# Binder Design on a Winged Helix-Turn-Helix Domain from Pseudomonas

The target is a winged helix-turn-helix domain-containing protein from Pseudomonas.

Target sequence: ASLLLDPTRMCLIGDYKKLDVSFPEMKILEAFAETRNQILSHDEIARIMGLNITFYDPRALEKSISRLRGKIKGMYGTNAIQSIRGHGYRLVRGLISTA

Starting binder sequence: QPLVDAMDELGDRLPREELQFVVNNYNEVFDEVEALVGEGDTFQERYDKARAVSDRRFEEYLAQQ

The two are predicted to dock like this:
Amino acid sequence: ASLLLDPTRMCLIGDYKKLDVSFPEMKILEAFAETRNQILSHDEIARIMGLNITFYDPRALEKSISRLRGKIKGMYGTNAIQSIRGHGYRLVRGLISTA
Amino acid sequence: QPLVDAMDELGDRLPREELQFVVNNYNEVFDEVEALVGEGDTFQERYDKARAVSDRRFEEYLAQQ
């Protein structure tokens, strides 16, 4: 794995750097790393973020993922998270492991 | 969401330092681009507006350093 998620310190570590992540971002990355196929649906991410599954605004979720994607690209230069249109998101396989 | 798609493309194309600035100011950049995009815009038009906002804000930021 190229990057190490440290849930206790809430950071993503690699390349002699660390990227601080928010608690929801940490939980999302942790969930990706724990799934077999590295895919999370919109509803799975919404649940992790603490949103109301019945009424959540998908735009808020999408904006949050877009920002997280940009954070990782800005620090580490990699496109870590890809949209699966109409479905959810996929993390690049093997990119992130948990400490 | 079409604006998020344009922001993701922006992130793919920006130089690293500008991307770090945009991420640190994400809501402000997003909100300004959202105010500029129209319902009939193509993807290229949304991207061009996103890039223009990003470049302008980054230049202003550099001028204040």

Every structure and every outcome below is computed by a structural model, not measured; these are plausible predictions that no experiment has checked.

## Helix 2 at Gly74, and the far end of helix 3

Problem: I'm planning to introduce Q20N in the binder's helix 2. Gln20 hydrogen-bonds through its side chain to the backbone of the target's Gly74 and packs against that residue. What happens to binding?

Solution: Binding is predicted to decrease, so the working design stays unchanged. The mutant's pose is too uncertain to read new contacts from. Asn keeps the amide but is shorter, which may weaken its reach to Gly74.

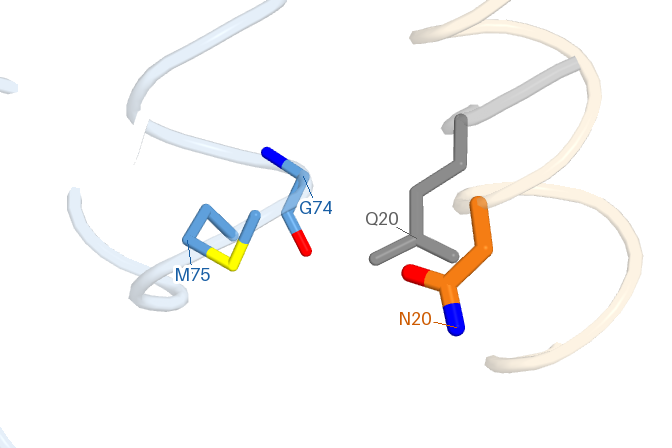
Close-up of Q20N, with the old side chain in gray, the new one in orange and the target's Gly74 and Met75 in blue. In every panel, a dashed line is a polar contact in that particular model; the description keeps to bonds found in a majority of the models.

Problem: Does Q64N reduce the binder's affinity for the target? Gln64 sits near the end of the binder's helix 3 and has no steady contact with the target.

Solution: No, predicted affinity seems steady, and the working design is kept as it is. Asn64 has no steady contact either. Swapping one amide for another away from the interface likely gives the target nothing new to respond to.

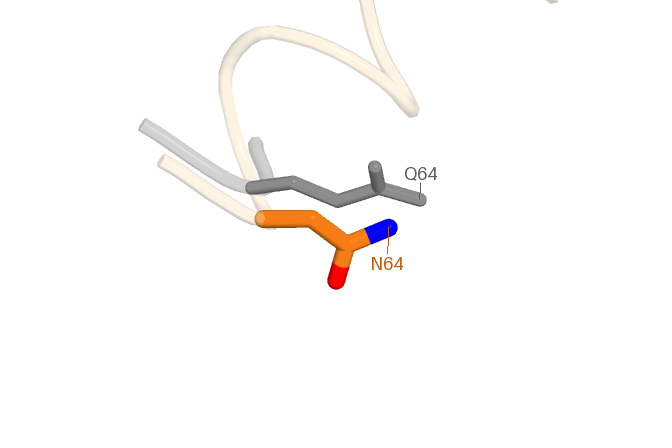
Close-up of Q64N, where no target residue is close enough to be drawn.

## Helix 1 and the start of helix 2

Problem: Does the D5E, D12E, R16Y variant enhance binding of the binder to the target? In helix 1, Asp5 forms a salt bridge with the target's Arg85, while Asp12 forms one with Arg69 and hydrogen-bonds to Asn79. Arg16, at the start of helix 2, lies near the target's Lys17, a like charge.

Solution: No, it is predicted to reduce binding, and none of the three changes is kept. The model gives no dependable contacts for the mutant. The acids keep their charge but grow longer, and Tyr removes a positive charge; which change does the harm can't be separated here.

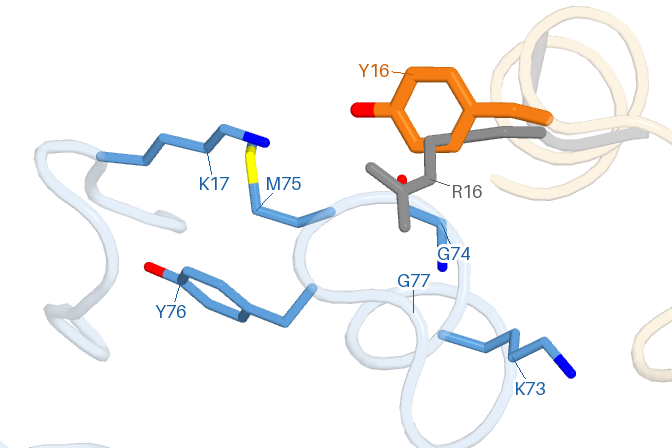
Close-up of R16Y, laid onto the earlier design's pose, with the target's Lys17, Lys73, Gly74, Met75, Tyr76 and Gly77.

Problem: I'm planning to introduce G11I in the binder's helix 1. Gly11 has no side chain to offer and only grazes the target's Lys73. What happens to binding?

Solution: Binding is predicted to decrease, and Gly11 stays. The new contacts can't be read with confidence. Ile is much bulkier than Gly, so it may not fit easily into this version of the interface.

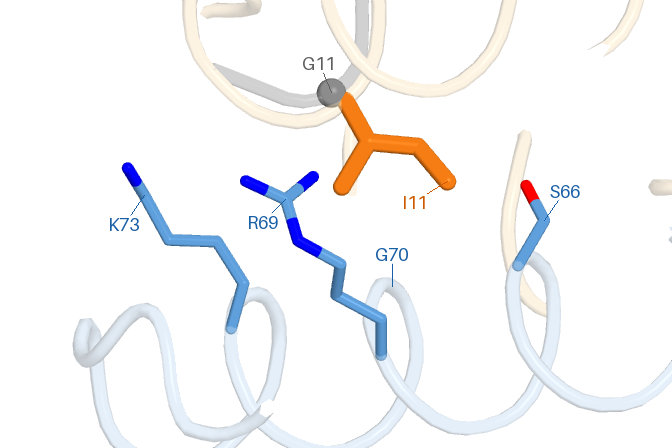
Close-up of G11I, laid onto the earlier design's pose, with the target's Ser66, Arg69, Gly70 and Lys73.

Problem: Does the set R16M, L19N, V23L reduce the binder's affinity for the target? All three sit in the binder's helix 2. Arg16 lies near the target's Lys17, Leu19 packs against Lys73 and Gly74, and Val23 packs against Gly70 and Lys71.

Solution: Yes, affinity is predicted to decrease, and the working design keeps all three original residues. The mutant's contacts are unclear. Asn puts a polar group where Leu made greasy contact, which may contribute, but the three effects are entangled.

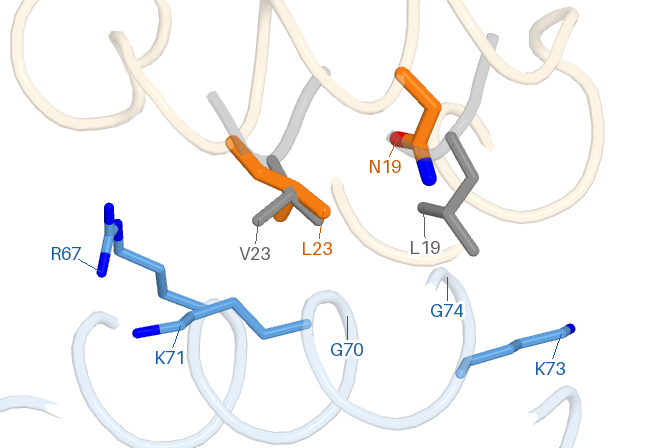
Close-up of V23L and L19N, with the target's Arg67, Gly70, Lys71, Lys73 and Gly74.

Problem: Does the D8Q variant enhance binding of the binder to the target? Asp8, in helix 1, hydrogen-bonds to the target's Ser66 and forms a salt bridge with Arg69. It also packs on Arg69, and its backbone hydrogen-bonds to that same residue.

Solution: No, it is predicted to reduce binding, and Asp8 remains. No reliable contacts emerge for Gln8. Gln is polar but uncharged, so the salt bridge with Arg69 can't form, a likely cause of the loss.

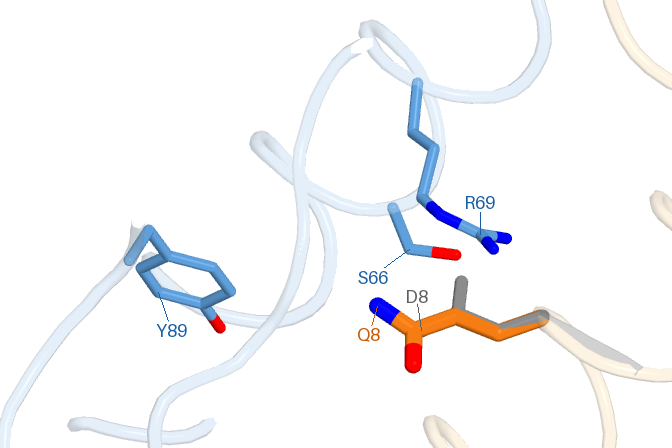
Close-up of D8Q, laid onto the earlier design's pose, with the target's Ser66, Arg69 and Tyr89.

Problem: I'm planning to introduce D12N in helix 1. Asp12 forms a salt bridge with the target's Arg69 and hydrogen-bonds to Asn79. What happens to binding?

Solution: Binding is predicted to decrease, and the change is dropped. The mutant's contacts are not clear enough to describe. Asn is nearly the same size as Asp but neutral, so losing the charge opposite Arg69 is the probable cost.

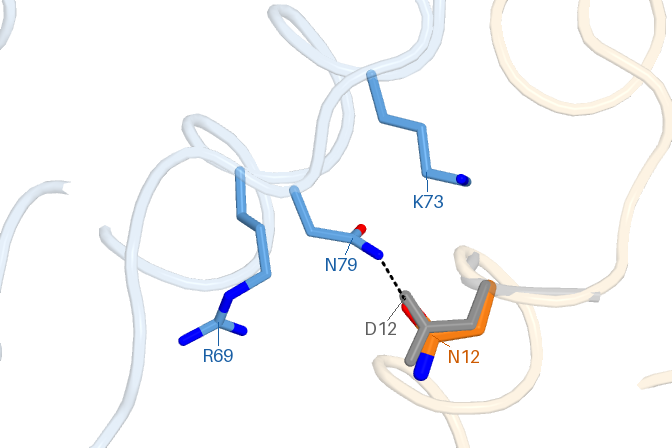
Close-up of D12N, with the target's Arg69, Lys73 and Asn79.

## Helix 2 along Lys63 and Arg67

Problem: Does N27D reduce the binder's affinity for the target? Asn27, in the binder's helix 2, makes only slight contact with the target's Lys63.

Solution: No, affinity is predicted to increase, and by a large margin. N27D joins the working design. Asp27 now forms a salt bridge with Lys63, and the backbone of the binder's Gln1 gains a hydrogen bond to the target's Glu62. A negative charge beside a positive one is the likely benefit.

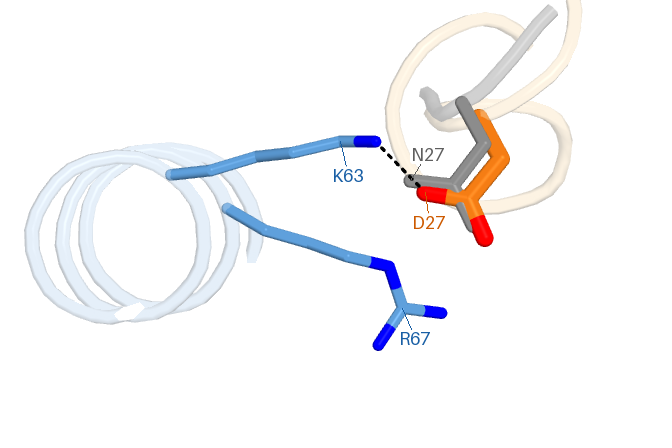
Close-up of N27D, with the target's Lys63 and Arg67.

Problem: Does the L19K, V23M, D31E variant enhance binding of the binder to the target? All three changes fall in helix 2. Leu19 packs on the target's Lys73 and Gly74. Val23 packs on Gly70 and Lys71, and its backbone hydrogen-bonds to Arg67. Asp31 lightly touches Lys63.

Solution: No, it is predicted to reduce binding greatly, and the working design keeps Asp27 but takes none of these. The mutant's contacts remain uncertain. Lys19 would bring a positive charge towards the target's Lys73, a plausible problem, though the trio can't be untangled.

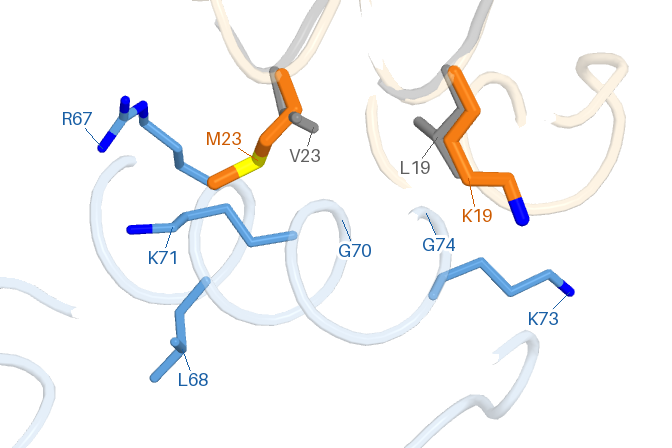
Close-up of V23M and L19K, laid onto the earlier design's pose, with the target's Arg67, Leu68, Gly70, Lys71, Lys73 and Gly74.

Problem: I'm planning to introduce Y26D in helix 2. Tyr26 packs on the target's Lys63 and Arg67 and hydrogen-bonds to Ser66. What happens to binding?

Solution: Binding is predicted to decrease sharply, and Tyr26 stays. Asp26 has no contacts the model is sure of. Its negative charge might seem welcome near Lys63 and Arg67, but it apparently doesn't make up for the lost aromatic surface.

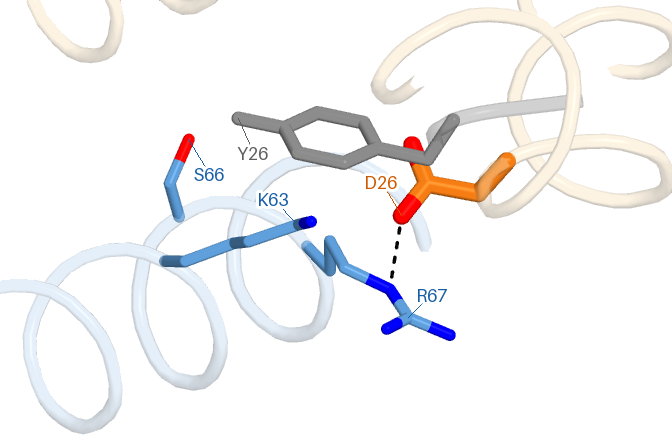
Close-up of Y26D, with the target's Lys63, Ser66 and Arg67.

## Arg16, Asp12 and Gln20 around Gly74

Problem: Does R16F reduce the binder's affinity for the target? In the working design, Arg16 hydrogen-bonds through its side chain to the backbone of the target's Gly74 and packs on Gly77, despite lying near the like-charged Lys17.

Solution: Yes, affinity is predicted to decrease by a large margin, and Arg16 is kept. Phe16 packs on Gly74 but can't form that side-chain hydrogen bond, a likely reason for the loss. Elsewhere, the binder's Asp27 and Asp31 gain salt bridges with Arg67 and Lys63, while the backbone hydrogen bonds of Gln1 and Val23 disappear.

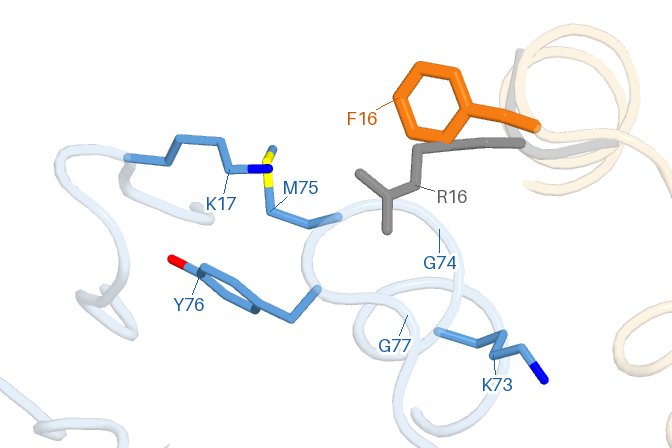
Close-up of R16F, with the target's Lys17, Lys73, Gly74, Met75, Tyr76 and Gly77.

Problem: Does the D12N variant enhance binding of the binder to the target, now that Asp27 is in place? Asp12 still forms its salt bridge with the target's Arg69.

Solution: No, it is predicted to reduce binding greatly, and Asp12 stays. Asn12 only brushes the target's Lys73 and Asn79, and the binder's Val23 loses its backbone hydrogen bond to Arg67. As before, the missing negative charge is the likely cause.

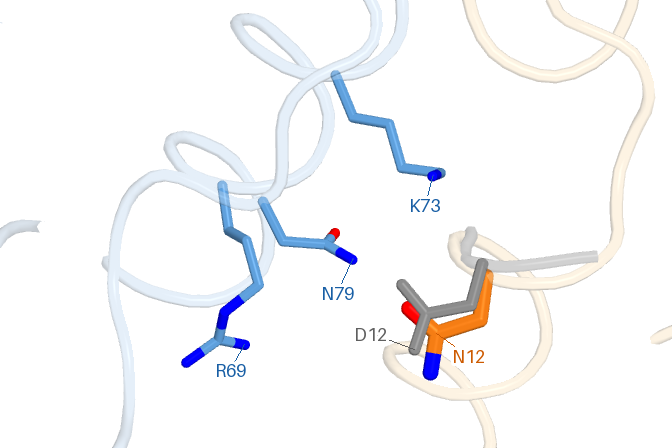
Close-up of D12N in the updated working design, with the target's Arg69, Lys73 and Asn79.

Problem: I'm planning to introduce V4E, D12E and R16W together. In helix 1, Val4 packs on the target's Glu62 and Asp12 pairs with Arg69. In helix 2, Arg16 hydrogen-bonds to the backbone of Gly74 and packs on Gly77. What happens to binding?

Solution: Binding is predicted to decrease by a large margin, and all three changes are set aside. The mutant's contacts can't be trusted. Glu4 would place a negative charge near the target's Glu62, and Trp16 gives up Arg's charge; either could hurt, but the combination doesn't say which does.

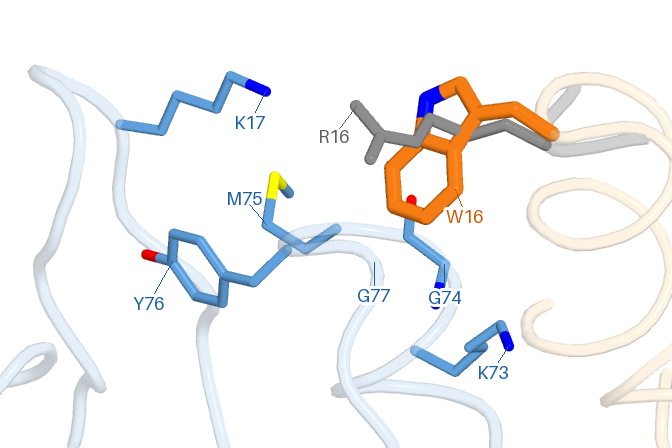
Close-up of R16W, laid onto the earlier design's pose, with the target's Lys17, Lys73, Gly74, Met75, Tyr76 and Gly77.

Problem: Does Q20V reduce the binder's affinity for the target? Gln20 hydrogen-bonds through its side chain to the backbone of the target's Gly74 and packs on it.

Solution: Yes, affinity is predicted to decrease greatly, and Gln20 stays for now. The binder settles into a different pose, in which Val20 has no steady contact with the target. Val has no polar group to replace the amide's hydrogen bond, which probably matters.

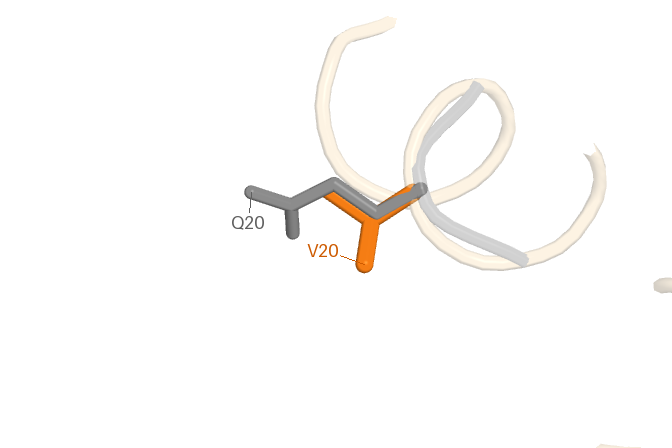
Close-up of Q20V, with the old binder laid onto the new pose and no target residue close enough to be drawn.

Problem: Does the Q20N variant enhance binding of the binder to the target when Asp27 is present? Gln20 makes the same contacts with the target's Gly74 as before.

Solution: Yes, it is predicted to enhance binding, and Q20N joins the working design. Asn20 still packs on Gly74, but the hydrogen bond isn't seen in this model. The contacts therefore don't explain the gain, or why the same change fares worse without Asp27.

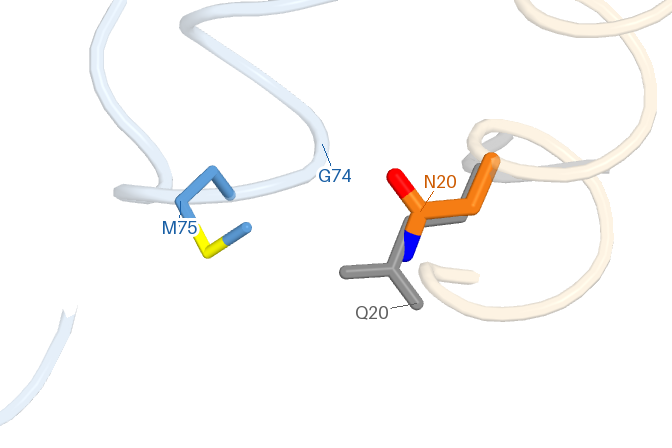
Close-up of Q20N in the updated working design, with the target's Gly74 and Met75.

Problem: I'm planning to introduce D12E on its own. Asp12 forms a salt bridge with the target's Arg69, and its backbone hydrogen-bonds to Lys73. What happens to binding?

Solution: Binding is predicted to decrease, and Asp12 stays. Glu12 forms its salt bridge with Lys73 instead and hydrogen-bonds to Asn79. The charge survives, but the longer side chain appears to trade away the Arg69 pairing.

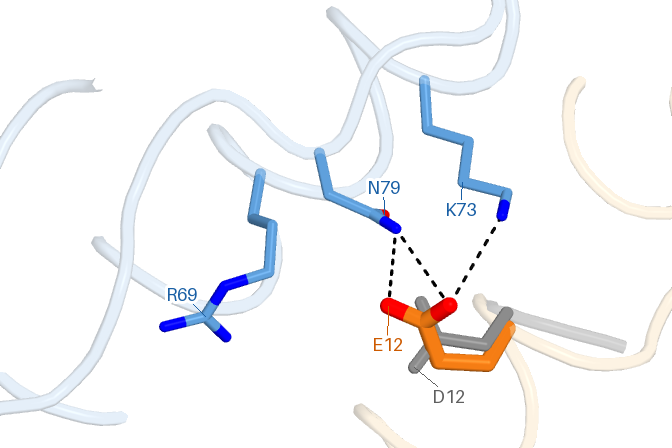
Close-up of D12E, with the target's Arg69, Lys73 and Asn79.

## Helix 1 and helix 2 changed together

Problem: Does the set L3F, G11I, F30W reduce the binder's affinity for the target? In helix 1, Leu3 has no steady contact and Gly11 barely meets the target's Lys73. In helix 2, Phe30 packs on Lys63.

Solution: No, affinity is predicted to increase, and all three changes join the working design. Ile11 now packs on the target's Ser66, Arg69 and Gly70, Trp30 still packs on Lys63, and Phe3 has no steady contact. Asp27 adds a salt bridge with Arg67, while Gln1 loses its packing on Arg59 and Val23 its backbone hydrogen bond to Arg67. Ile11's added nonpolar surface may help, but credit can't be assigned within the set.

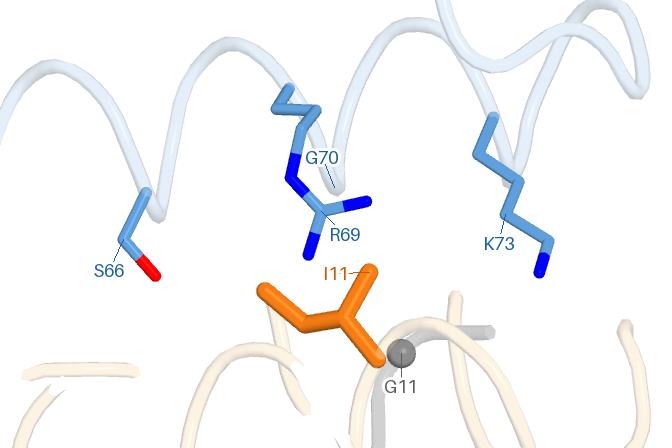
Close-up of G11I in the updated working design, with the target's Ser66, Arg69, Gly70 and Lys73.

## The overall best design

The last working design is the overall best, predicted to be far better than the start. It carries L3F, G11I, Q20N, N27D and F30W.

Final binder sequence: QPFVDAMDELIDRLPREELNFVVNNYDEVWDEVEALVGEGDTFQERYDKARAVSDRRFEEYLAQQ

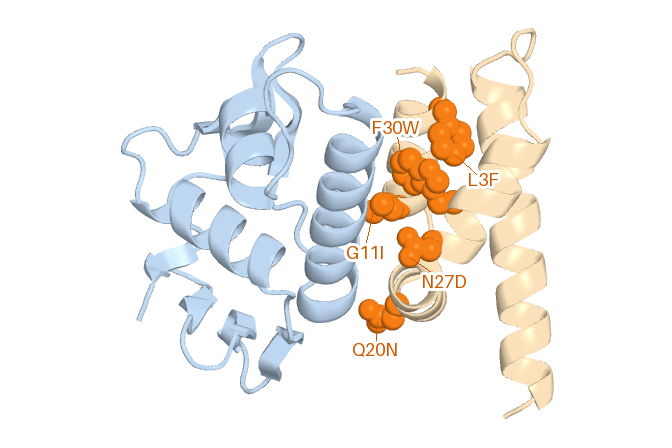
The whole final complex, with the target in pale blue, the binder in pale orange and the side chains that differ from the start as orange spheres.

## What this target wants from a binder

The predictions favor negative charge facing the target's basic residues. Asp8 and Asp12 meet Arg69, and Asp27 meets Lys63 and Arg67. Neutral replacements at 8 and 12 fare worse, and at 12 even the longer acid Glu does.

Near Gly74, the predictions favor Arg at 16 and an amide at 20. Phe at 16 costs a great deal alone, and the sets containing Tyr, Met or Trp there also fare worse. At 20, Val is poor, while Asn helps only once Asp27 is present.

Tyr26 earns its place with an aromatic ring, and an acid there is a poor trade. Position 30 also holds an aromatic, though Trp's advantage over Phe is untested alone. Leu19 and Val23 supply nonpolar packing; their replacements fail only in sets, so the case for them is weaker. Ile11 belongs to a successful set but fares worse alone in the starting design.

The thing to avoid, then, is giving up a well-placed charge or hydrogen bond for greasy bulk, and it is worth retesting a change when its surroundings change. Whether any of these designs truly binds remains unknown.